# Antibody substitutions against a DUF2185 protein

Target, a DUF2185 domain-containing protein from Bacteroidota: MTNRRNLKKLIFLILSIFGVFNSCQKTITKKFKESEKTVVFTTKFVVLENKEITSVYHYKEDNCWQFYSNDKFENYTEVAMLVGLGQIIKRDKTILEIADLPEGYFAFRKSKGEKWTIEKITD

Starting antibody Fv: VH: QVQLVQSGAEVKKPGASVKVSCKAFGYNFLKYAIHWVRQAPGQGLEWVGWIGSKSGRTNYAQKFQGRVTMTRDTSISTAYMELSRLRSDDTAVYYCARRKWPNPWRFIWGQGTMVTVSS VL: DIQMTQSPSSVSASVGDRVTIACRASESIGINLNWYQQRPGKAPQLLIYAASRLNSGVPSRFSGSGSGTDFTLTINSLQPEDFATYYCQQLTNGKWTFGGGTKLEIK

In silico complex, binder last:
């Protein structure tokens, strides 16, 4: 019967599409929607002293990304550095794990390679 | 809301000192340094320095080194700027400012304090 | 300390004009430069930060360019509300320096 052959083809097509989607999801690495040339904020500790990135902020206002170590500071302009997003990724590819961090949220971890905790930014 | 409220206008004689206050509202005072800027009537803006609210560490513009003292009282969330040996050219509006989270280049400004130095 | 030289000190222009204002730093400051607008009797308002990034709510007729030592603020199609004094500010290494200002007067 024509309908039985068409159903088998449809079932194979659905299963093939599902398998392709699952395979793509397993191999898809998260990417920032911003280009690697996008200017982002960090500190002299990260860039000049090679300190680990332990917190990442994605601000709703002006869609700003900021990358920090555990180092303390009171006046950001004293330690501020601007770099391309690609330079941050090259330094630490593990930040791609939170490339989909929504605006208004930050992510933090104890050290490189540990699990990120995500919370809403409050000020 | 986040707000910086400064003390009222002051009239001083040459040689005296003035202490301007900047009280913080609506945020954790310890998290942000306080900058001080002044503007003489009809003149440009001039940075005086900053104080770390938690540590009390200061950094002054060279022009004011030796005449300015910045302090803070963490129990009342207030920063102070004291300028000594006043001269007539210290007549200005004095502003305090705090970084406007999250952007490191934006600031929240106090309303200003007019200090007049005249004989 | 880093010196900031701002030019011109004043400019007279008509509504609709294009105006450019320049700042020069005595040594490289990268892109650590802000532009402020100050209307008479008001606190300064941030227009441009990090040399070229438009602050929230600032009209698109304002733009900034430059890096290192030479910086420009441009106002396209000048409006009556743009009558103000403009300042550049460098923020390198925690110390600030303001330019001398440019007073923009409407003809």
């Amino acid at each position: 019967m024509t309908n039985r052959r068409n159903l088998k083809k449809l079932i194979f097509l659905i299963l093939s599409i599902f398998g392709v989607f699952n395979s793509c999801q397993k191999t898809i690495t998260k990417k920032f929607k911003e280009s690697e040339k996008t200017v982002v904020f960090t500190t002299k500790f990260v860039v000049l002293e090679n300190k680990e990135i332990t917190s990442v902020y994605h601000y709703k206002e002006d869609n700003c990304w900021q990358f920090y170590s555990n180092d303390k500071f009171e006046n950001y302009t004293e330690v501020a550095m601007l770099v391309g997003l690609g330079q941050i990724i090259k330094r630490d590819k593990t930040i791609l794990e939170i490339a989909d961090l929504p605006e208004g949220y930050f992510a933090f971890r104890k050290s490189k390679g540990e699990k990120w905790t995500i919370e809403k930014i409050t000020d | 809301q986040v707000q910086l409220v400064q003390s009222g206008a002051e009239v001083k004689k040459p040689g005296a000192s003035v202490k301007v206050s900047c009280k913080a509202f609506g945020y954790n005072f310890l998290k942000y340094a306080i900058h001080w800027v002044r503007q003489a009537p009809g003149q440009g803006l001039e940075w005086v320095g900053w104080i770390g609210s938690k540590s009390g560490r200061t950094n002054y513009a060279q022009k004011f080194q030796g005449r300015v003292t910045m302090t803070r009282d963490t129990s009342i969330s207030t920063a102070y700027m004291e300028l000594s040996r006043l001269r007539s050219d210290d007549t200005a509006v004095y502003y305090c400012a705090r970084r406007k989270w999250p952007n490191p280049w934006r600031f929240i400004w106090g309303q200003g304090t007019m200090v007049t130095v005249s004989s | 300390d880093i010196q900031m030289t701002q030019s011109p000190s004043s400019v007279s222009a008509s509504v609709g004009d294009r105006v450019t204002i320049a700042c020069r730093a005595s040594e490289s400051i990268g892109i650590n430069l802000n532009w402020y607008q100050q209307r008479p009797g008001k606190a300064p308002q941030l227009l441009i930060y990090a040399a070229s990034r438009l602050n929230s709510g600032v009209p698109s007729r304002f733009s900034g360019s430059g890096s290192g030592t030479d910086f420009t603020l441009t106002i396209n199609s000048l409006q009556p509300e743009d009558f103000a004094t403009y300042y550049c500010q460098q923020l390198t290494n925690g110390k600030w320096t303001f330019g001398g200002g440019t007073k923009l007067e409407i003809k």

The target site includes strands carrying Val39, Phe41, Tyr59, Gln66, Ala80 and Leu82, loops carrying Glu61, Asp62, Glu74 and Asn75, and a helical stretch from Tyr76 to Glu78.

Antibody residues take the prefix H: (heavy) or L: (light) and are numbered sequentially along each chain; unprefixed residues are the target's. Structures and binding changes alike come from a prediction model, not from measurement. Each mutant is built on and compared with the template, the best design so far.

## H:p.Arg57Lys, H:p.Trp101Leu and H:p.Trp105Ile

In CDR-H3, H:Trp101 rests against Tyr57 and Tyr59, and H:Trp105 against Phe41 and Ala80. H:Arg57 in CDR-H2 has no stable partner. What happens when all three shrink?

Prediction: The modelled interface holds about level, and the template stays. H:Leu101 only grazes Tyr59, while H:Ile105 meets Phe41 and Tyr76. New packing elsewhere may offset the lost rings.

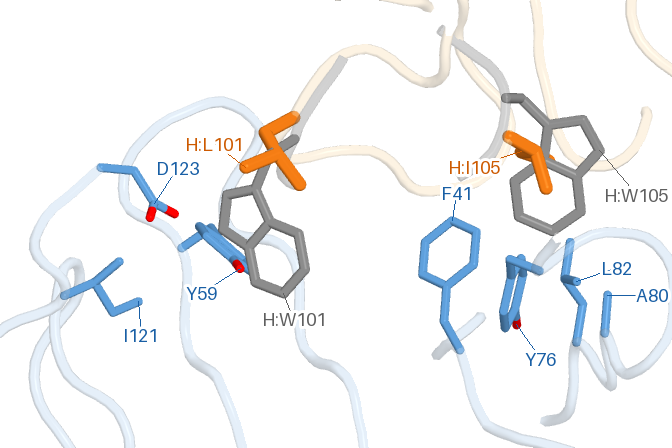
H:p.Trp105Ile and H:p.Trp101Leu, with old side chains gray, new ones orange, and target residues such as Phe41 and Tyr59 blue. These views use one predicted model apiece and draw its polar contacts as dashes; some don't hold up in repeat predictions, and the text doesn't count them.

## L:p.Ile31Leu

L:Ile31 in CDR-L1 lies against Leu82. Does moving its branch point matter?

Prediction: The modelled interface improves greatly, and this mutant becomes the template. L:Leu31 reaches Val39 as well as Leu82, so leucine's shape probably fits this hydrophobic patch better. The heavy chain also gains contacts with Glu74 and Glu78, though it loses bonds to Asp62.

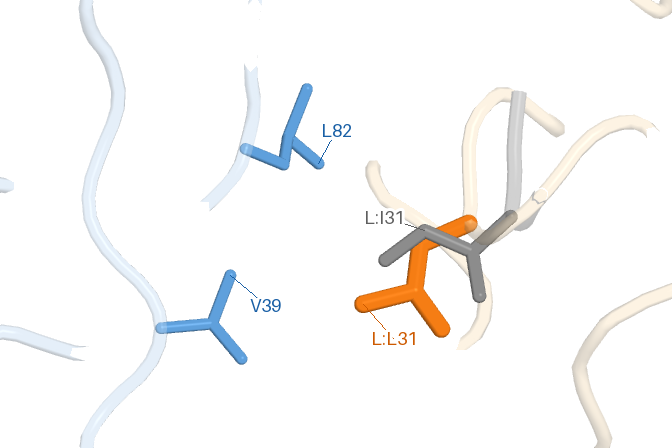
L:p.Ile31Leu beside Val39 and Leu82.

## H:p.Pro102Arg and H:p.Pro104Gly

H:Pro102 touches Tyr59 and Ile121, and its backbone hydrogen-bonds to Gln66. H:Pro104 sits against Phe41 and Tyr76. How does CDR-H3 fare without these prolines?

Prediction: The predicted effect is negative. Both replacements merely skim the target, suggesting that the rings supply packing or stiffness that this version of the loop needs.

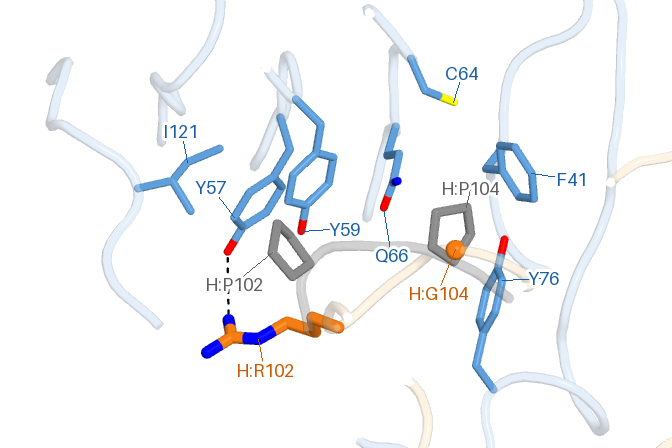
H:p.Pro102Arg and H:p.Pro104Gly with Phe41, Tyr59, Gln66 and Tyr76.

## H:p.His35Asn, H:p.Pro104Gly and L:p.Tyr49Lys

H:His35 in CDR-H1 hydrogen-bonds to Asn75, while framework residue L:Tyr49 touches Phe41 and hydrogen-bonds to Asp62. What if both change along with H:Pro104?

Prediction: The modelled interface deteriorates. L:Lys49 forms a salt bridge with Asp62, but H:Asn35 and H:Gly104 make little contact. The new charge pair apparently cannot cover the combined losses.

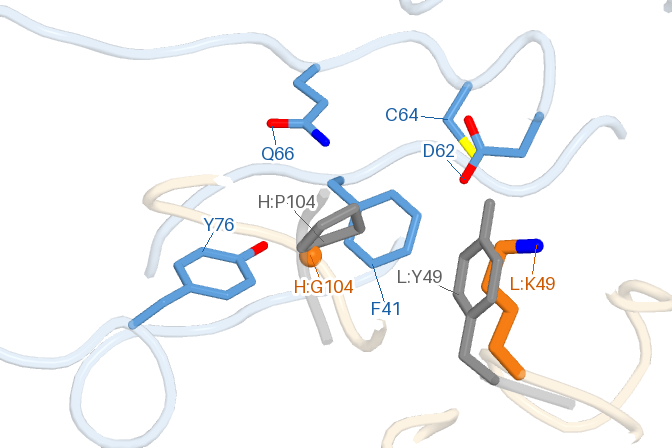
H:p.Pro104Gly and L:p.Tyr49Lys near Phe41, Asp62 and Tyr76.

## H:p.Asn103Val, L:p.Asn32Tyr and L:p.Thr92Asn

H:Asn103 in CDR-H3 leans on Tyr59. L:Asn32 in CDR-L1 and L:Thr92 in CDR-L3 brush Leu82 and Thr77, respectively. What does replacing them do?

Prediction: The predicted effect is negative. H:Val103 keeps Tyr59, L:Asn92 stays marginal, and L:Tyr32 adds hydrogen bonds to the backbone of Ala80 and Leu82. These contacts do not explain the decline.

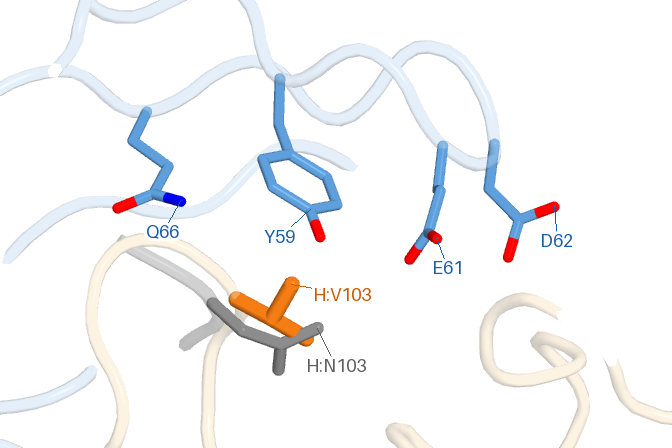
H:p.Asn103Val among Tyr59, Glu61, Asp62 and Gln66.

## H:p.Pro104Gly

What happens when the only change removes the H:Pro104 ring from Phe41 and Tyr76?

Prediction: The modelled interface deteriorates. Glycine retains only faint contact with Gln66 and Tyr76. With the neighboring residues unchanged, lost packing or added flexibility is the likely cost.

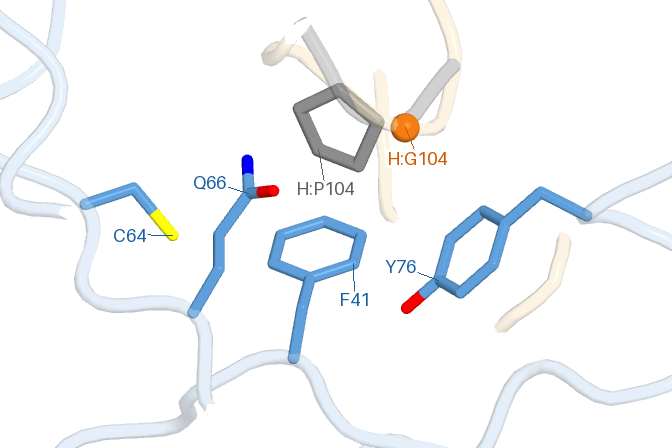
H:p.Pro104Gly with Phe41, Cys64, Gln66 and Tyr76.

## H:p.Trp101Arg

In this template, H:Trp101 lies against Tyr57 and Tyr68. How does a positive charge compare with the aromatic ring?

Prediction: The substitution has a negative predicted effect. H:Arg101 forms a salt bridge and a hydrogen bond with the terminal Asp123, while H:Asn103 loses Tyr59. Pairing with a potentially mobile chain end may be a poor trade for aromatic packing.

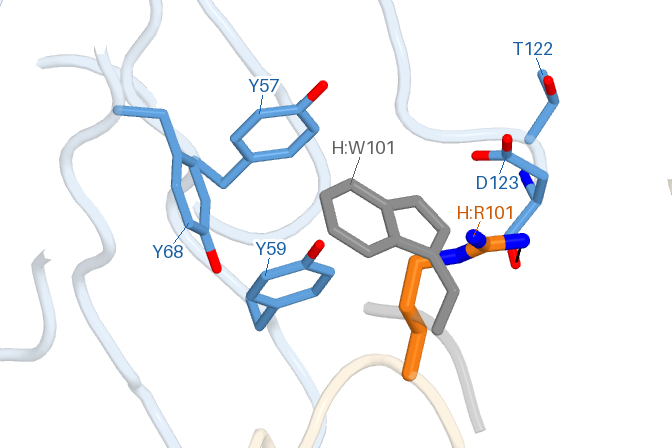
H:p.Trp101Arg with Tyr57, Tyr59, Tyr68 and Asp123.

## H:p.Pro104Gly, H:p.Trp105Leu and L:p.Asn32Leu

H:Trp105 spans Phe41, Tyr76, Thr77 and Ala80, sharing the aromatic pair with H:Pro104. L:Asn32 scarcely reaches Leu82. What do a glycine and two leucines bring?

Prediction: The modelled interface improves, and all three substitutions enter the template. H:Leu105 keeps Phe41, while H:Gly104 and L:Leu32 touch the target only lightly, so the contacts offer no clear explanation. Since the glycine is unfavorable alone, one or both leucines probably compensate for it or change how the loop settles.

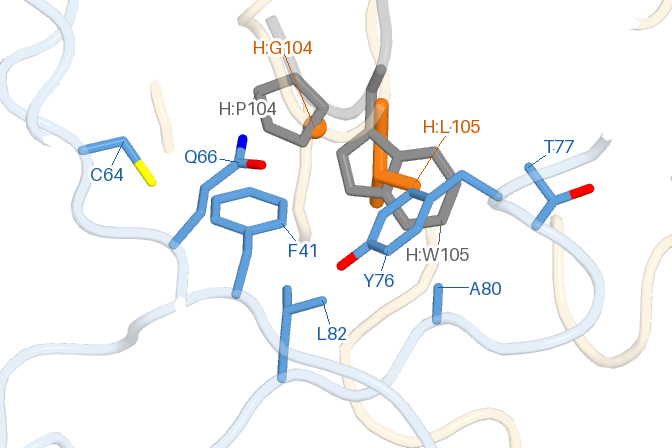
H:p.Trp105Leu and H:p.Pro104Gly with Phe41, Tyr76, Thr77 and Ala80.

## H:p.Trp101Arg and H:p.Asn103Gly

H:Trp101 now contacts Tyr57, and H:Asn103 hydrogen-bonds to Glu61. How does arginine behave in this loop when paired with another glycine?

Prediction: The predicted effect is positive, and both substitutions carry forward. H:Arg101 lies along Tyr59 and forms salt bridges with Glu61 and Asp62, while the H:Gly103 backbone bonds to Gln66. A more flexible loop may let arginine reach this acidic pair instead of Asp123, though neither substitution is tested alone on this template.

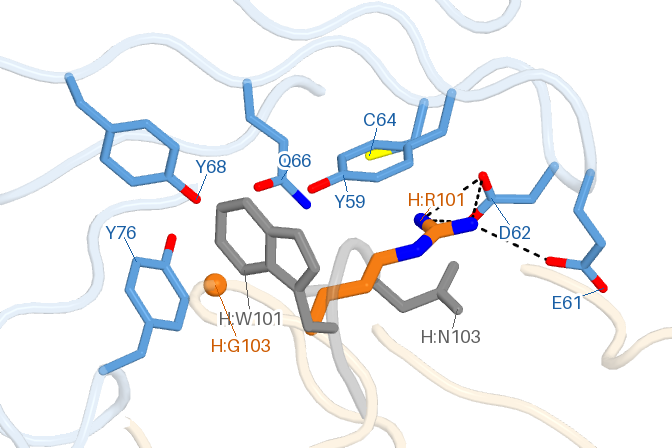
H:p.Trp101Arg and H:p.Asn103Gly with Tyr59, Glu61, Asp62 and Gln66.

## H:p.Gly52Arg, H:p.Ser53His and L:p.Leu91Asn

H:Gly52 and H:Ser53 in CDR-H2 graze Glu74, and L:Leu91 in CDR-L3 rests on Thr77. What follows from more bulk in one loop and more polarity in the other?

Prediction: The modelled interface deteriorates, even though H:Arg52 forms salt bridges with Glu74 and Glu78, H:His53 meets Glu74, and L:Asn91 keeps Thr77. The contacts leave this unexplained; stripping water from polar groups is one possible cost.

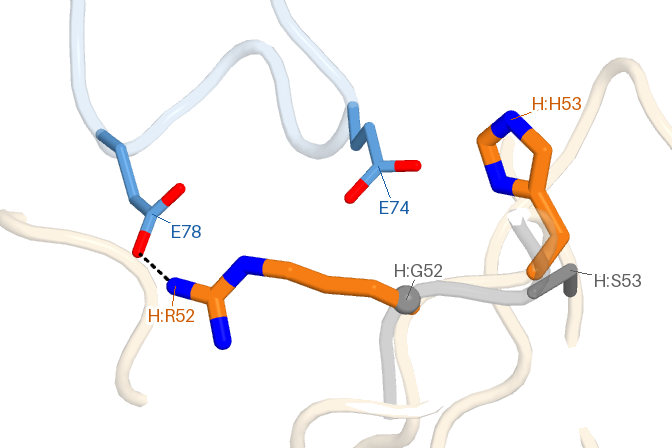
H:p.Gly52Arg and H:p.Ser53His beside Glu74 and Glu78.

## H:p.Arg101Thr, H:p.Gly103Val and H:p.Arg106His

H:Arg101 and H:Arg106 both pair with Glu61 and Asp62, and H:Gly103 bonds to Gln66. How does a less charged CDR-H3 perform?

Prediction: The predicted effect is strongly negative. H:Thr101 keeps only Tyr59 and H:His106 disengages, although H:Val103 nestles among Phe41, Tyr68, Phe73 and Tyr76. Losing the salt bridges plausibly outweighs that packing.

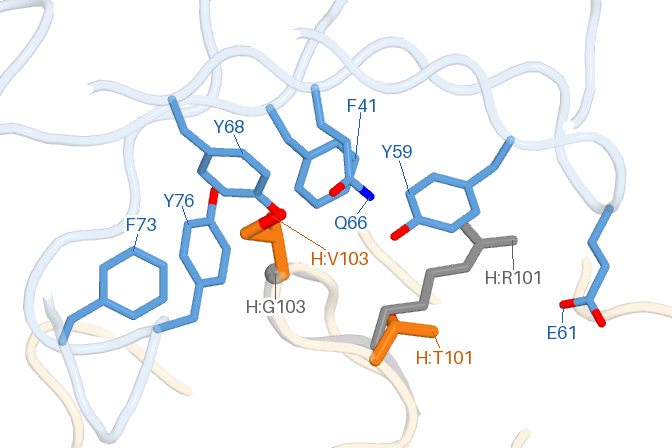
H:p.Gly103Val and H:p.Arg101Thr with Phe41, Tyr59, Glu61 and Gln66.

## L:p.Ser56Gly

L:Ser56 in CDR-L2 just brushes Glu61. Does its side chain count?

Prediction: The predicted effect is roughly neutral, so the template keeps serine. Glycine makes the same glancing contact, as expected of a peripheral position.

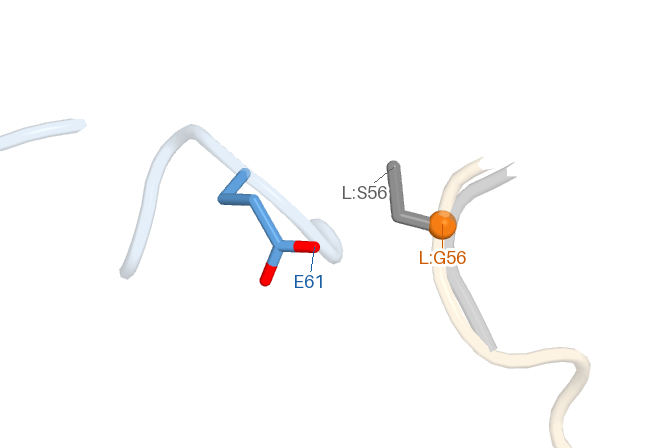
L:p.Ser56Gly beside Glu61.

## H:p.Arg99Pro, H:p.Lys100Tyr and L:p.Arg53Met

In CDR-H3, H:Arg99 hydrogen-bonds to Asn75 and Thr77 and touches Tyr76, while H:Lys100 skims Glu61. L:Arg53 in CDR-L2 bonds to the backbone of Val39 and Asp62. What if all three lose their charge?

Prediction: The modelled interface fares about the same, and the template is retained. H:Pro99 loses contact, H:Tyr100 remains marginal, and L:Met53 settles against Val39 and Phe41. Hydrophobic packing may balance the missing hydrogen bonds.

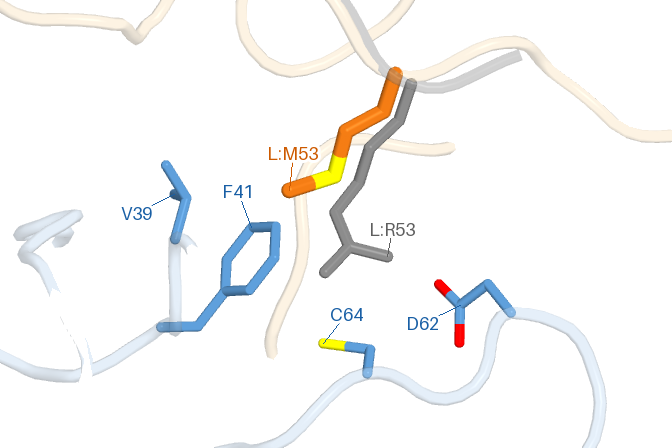
L:p.Arg53Met with Val39, Phe41, Asp62 and Cys64.

## H:p.Ala33His, H:p.Leu105Thr and L:p.Gly94Gln

H:Ala33 in CDR-H1 grazes Glu74, H:Leu105 contacts Phe41, and the backbone of L:Gly94 in CDR-L3 bonds to Asn75 and Thr77. How do polar side chains suit these positions?

Prediction: The modelled interface deteriorates sharply. H:His33 adds little and H:Thr105 still meets Phe41. L:Gln94 trades the backbone bonds for contact with Glu78, while H:Trp50 loses Asn75 and Glu78. Crowding there is plausible, but no substitution is isolated.

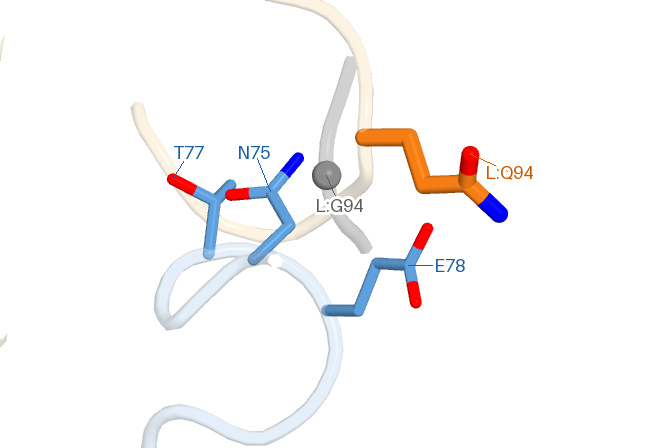
L:p.Gly94Gln near Asn75, Thr77 and Glu78.

## H:p.Leu105Tyr, L:p.Tyr49Leu and L:p.Arg53Glu

H:Leu105 sits on Phe41, while L:Tyr49 and L:Arg53 both hydrogen-bond to Asp62. What comes of swapping leucine and tyrosine while reversing a charge?

Prediction: A large negative effect is predicted. H:Tyr105 and L:Leu49 both contact Phe41, but L:Glu53 finds no partner, and H:Arg101 and H:Arg106 lose salt bridges to Asp62 and Glu61, respectively. An added acid and a missing hydroxyl may together unsettle this acidic loop's contacts.

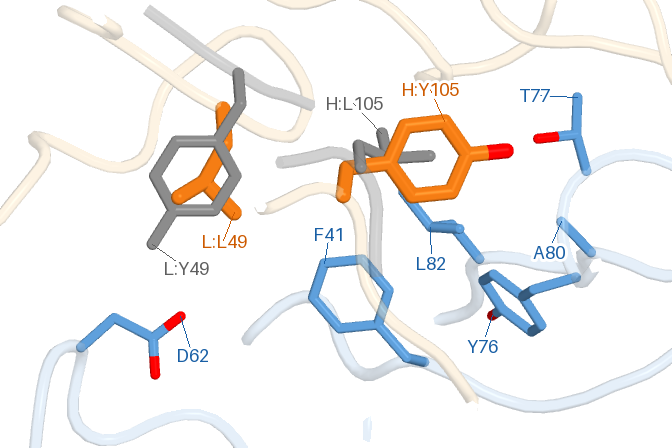
H:p.Leu105Tyr and L:p.Tyr49Leu with Phe41, Asp62, Tyr76 and Ala80.

## H:p.Lys54Arg, H:p.Arg57Ser and L:p.Tyr49Lys

In CDR-H2, the H:Lys54 backbone bonds to Glu74, and H:Arg57 now pairs with Glu78. L:Tyr49 hydrogen-bonds to Asp62. What does redistributing positive charge do?

Prediction: The modelled interface deteriorates. H:Arg54 keeps the backbone bond, but H:Ser57 loses Glu78, and L:Lys49 touches Asp62 without bonding. H:Arg101 and H:Arg106 also lose their bridges to Asp62, hinting that the tyrosine helps organize them.

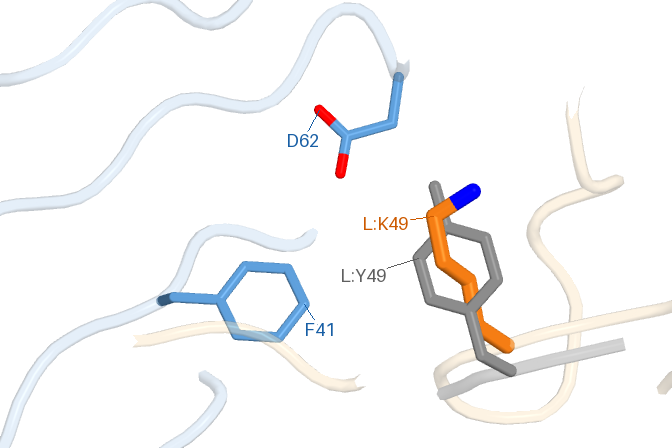
L:p.Tyr49Lys beside Phe41 and Asp62.

## The top-ranked design

The best variant carries H:p.Trp101Arg, H:p.Asn103Gly, H:p.Pro104Gly, H:p.Trp105Leu, L:p.Ile31Leu and L:p.Asn32Leu. Its interface is modelled with confidence and improves greatly on the start.

Its sequence: VH: QVQLVQSGAEVKKPGASVKVSCKAFGYNFLKYAIHWVRQAPGQGLEWVGWIGSKSGRTNYAQKFQGRVTMTRDTSISTAYMELSRLRSDDTAVYYCARRKRPGGLRFIWGQGTMVTVSS VL: DIQMTQSPSSVSASVGDRVTIACRASESIGLLLNWYQQRPGKAPQLLIYAASRLNSGVPSRFSGSGSGTDFTLTINSLQPEDFATYYCQQLTNGKWTFGGGTKLEIK

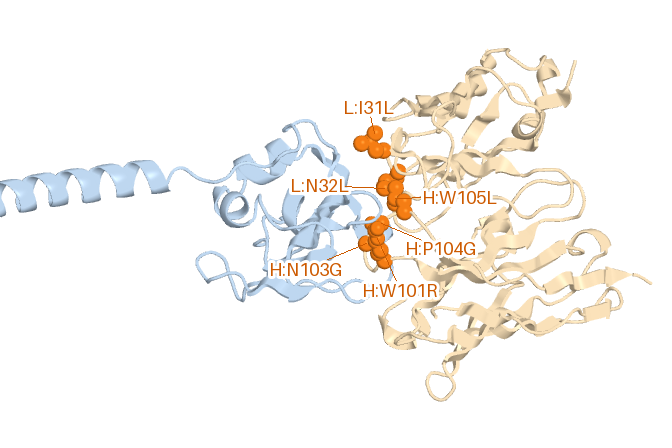
The whole complex, with the target pale blue, the antibody pale orange, and side chains that differ from the start as orange spheres.

## What this target wants

On the hydrophobic strand surface, the predictions favor leucines: L:Leu31 against Val39 and Leu82, L:Leu32 against Ala80 and Leu82, and H:Leu105 against Phe41. Only L:Leu31 has its benefit shown in isolation.

At Glu61 and Asp62, they favor positive charge from H:Arg101 and H:Arg106, supported by the L:Tyr49 hydroxyl. The CDR-H3 changes, including glycines at H:103 and H:104, depend on context: H:Arg101 and H:Gly104 are each unfavorable alone in the original loop.

From Glu74 to Glu78, the favored design uses H:Trp50 for packing, H:Ser55 and H:Arg57 for polar contacts, and the backbone of L:Asn93 and L:Gly94 for hydrogen bonds.

The predictions argue against combinations that remove the arginines at H:101 and H:106, replace L:Tyr49, put an acid at L:53, or add bulk at H:Gly52 or L:Gly94. Extra contacts alone do not guarantee a better modelled interface.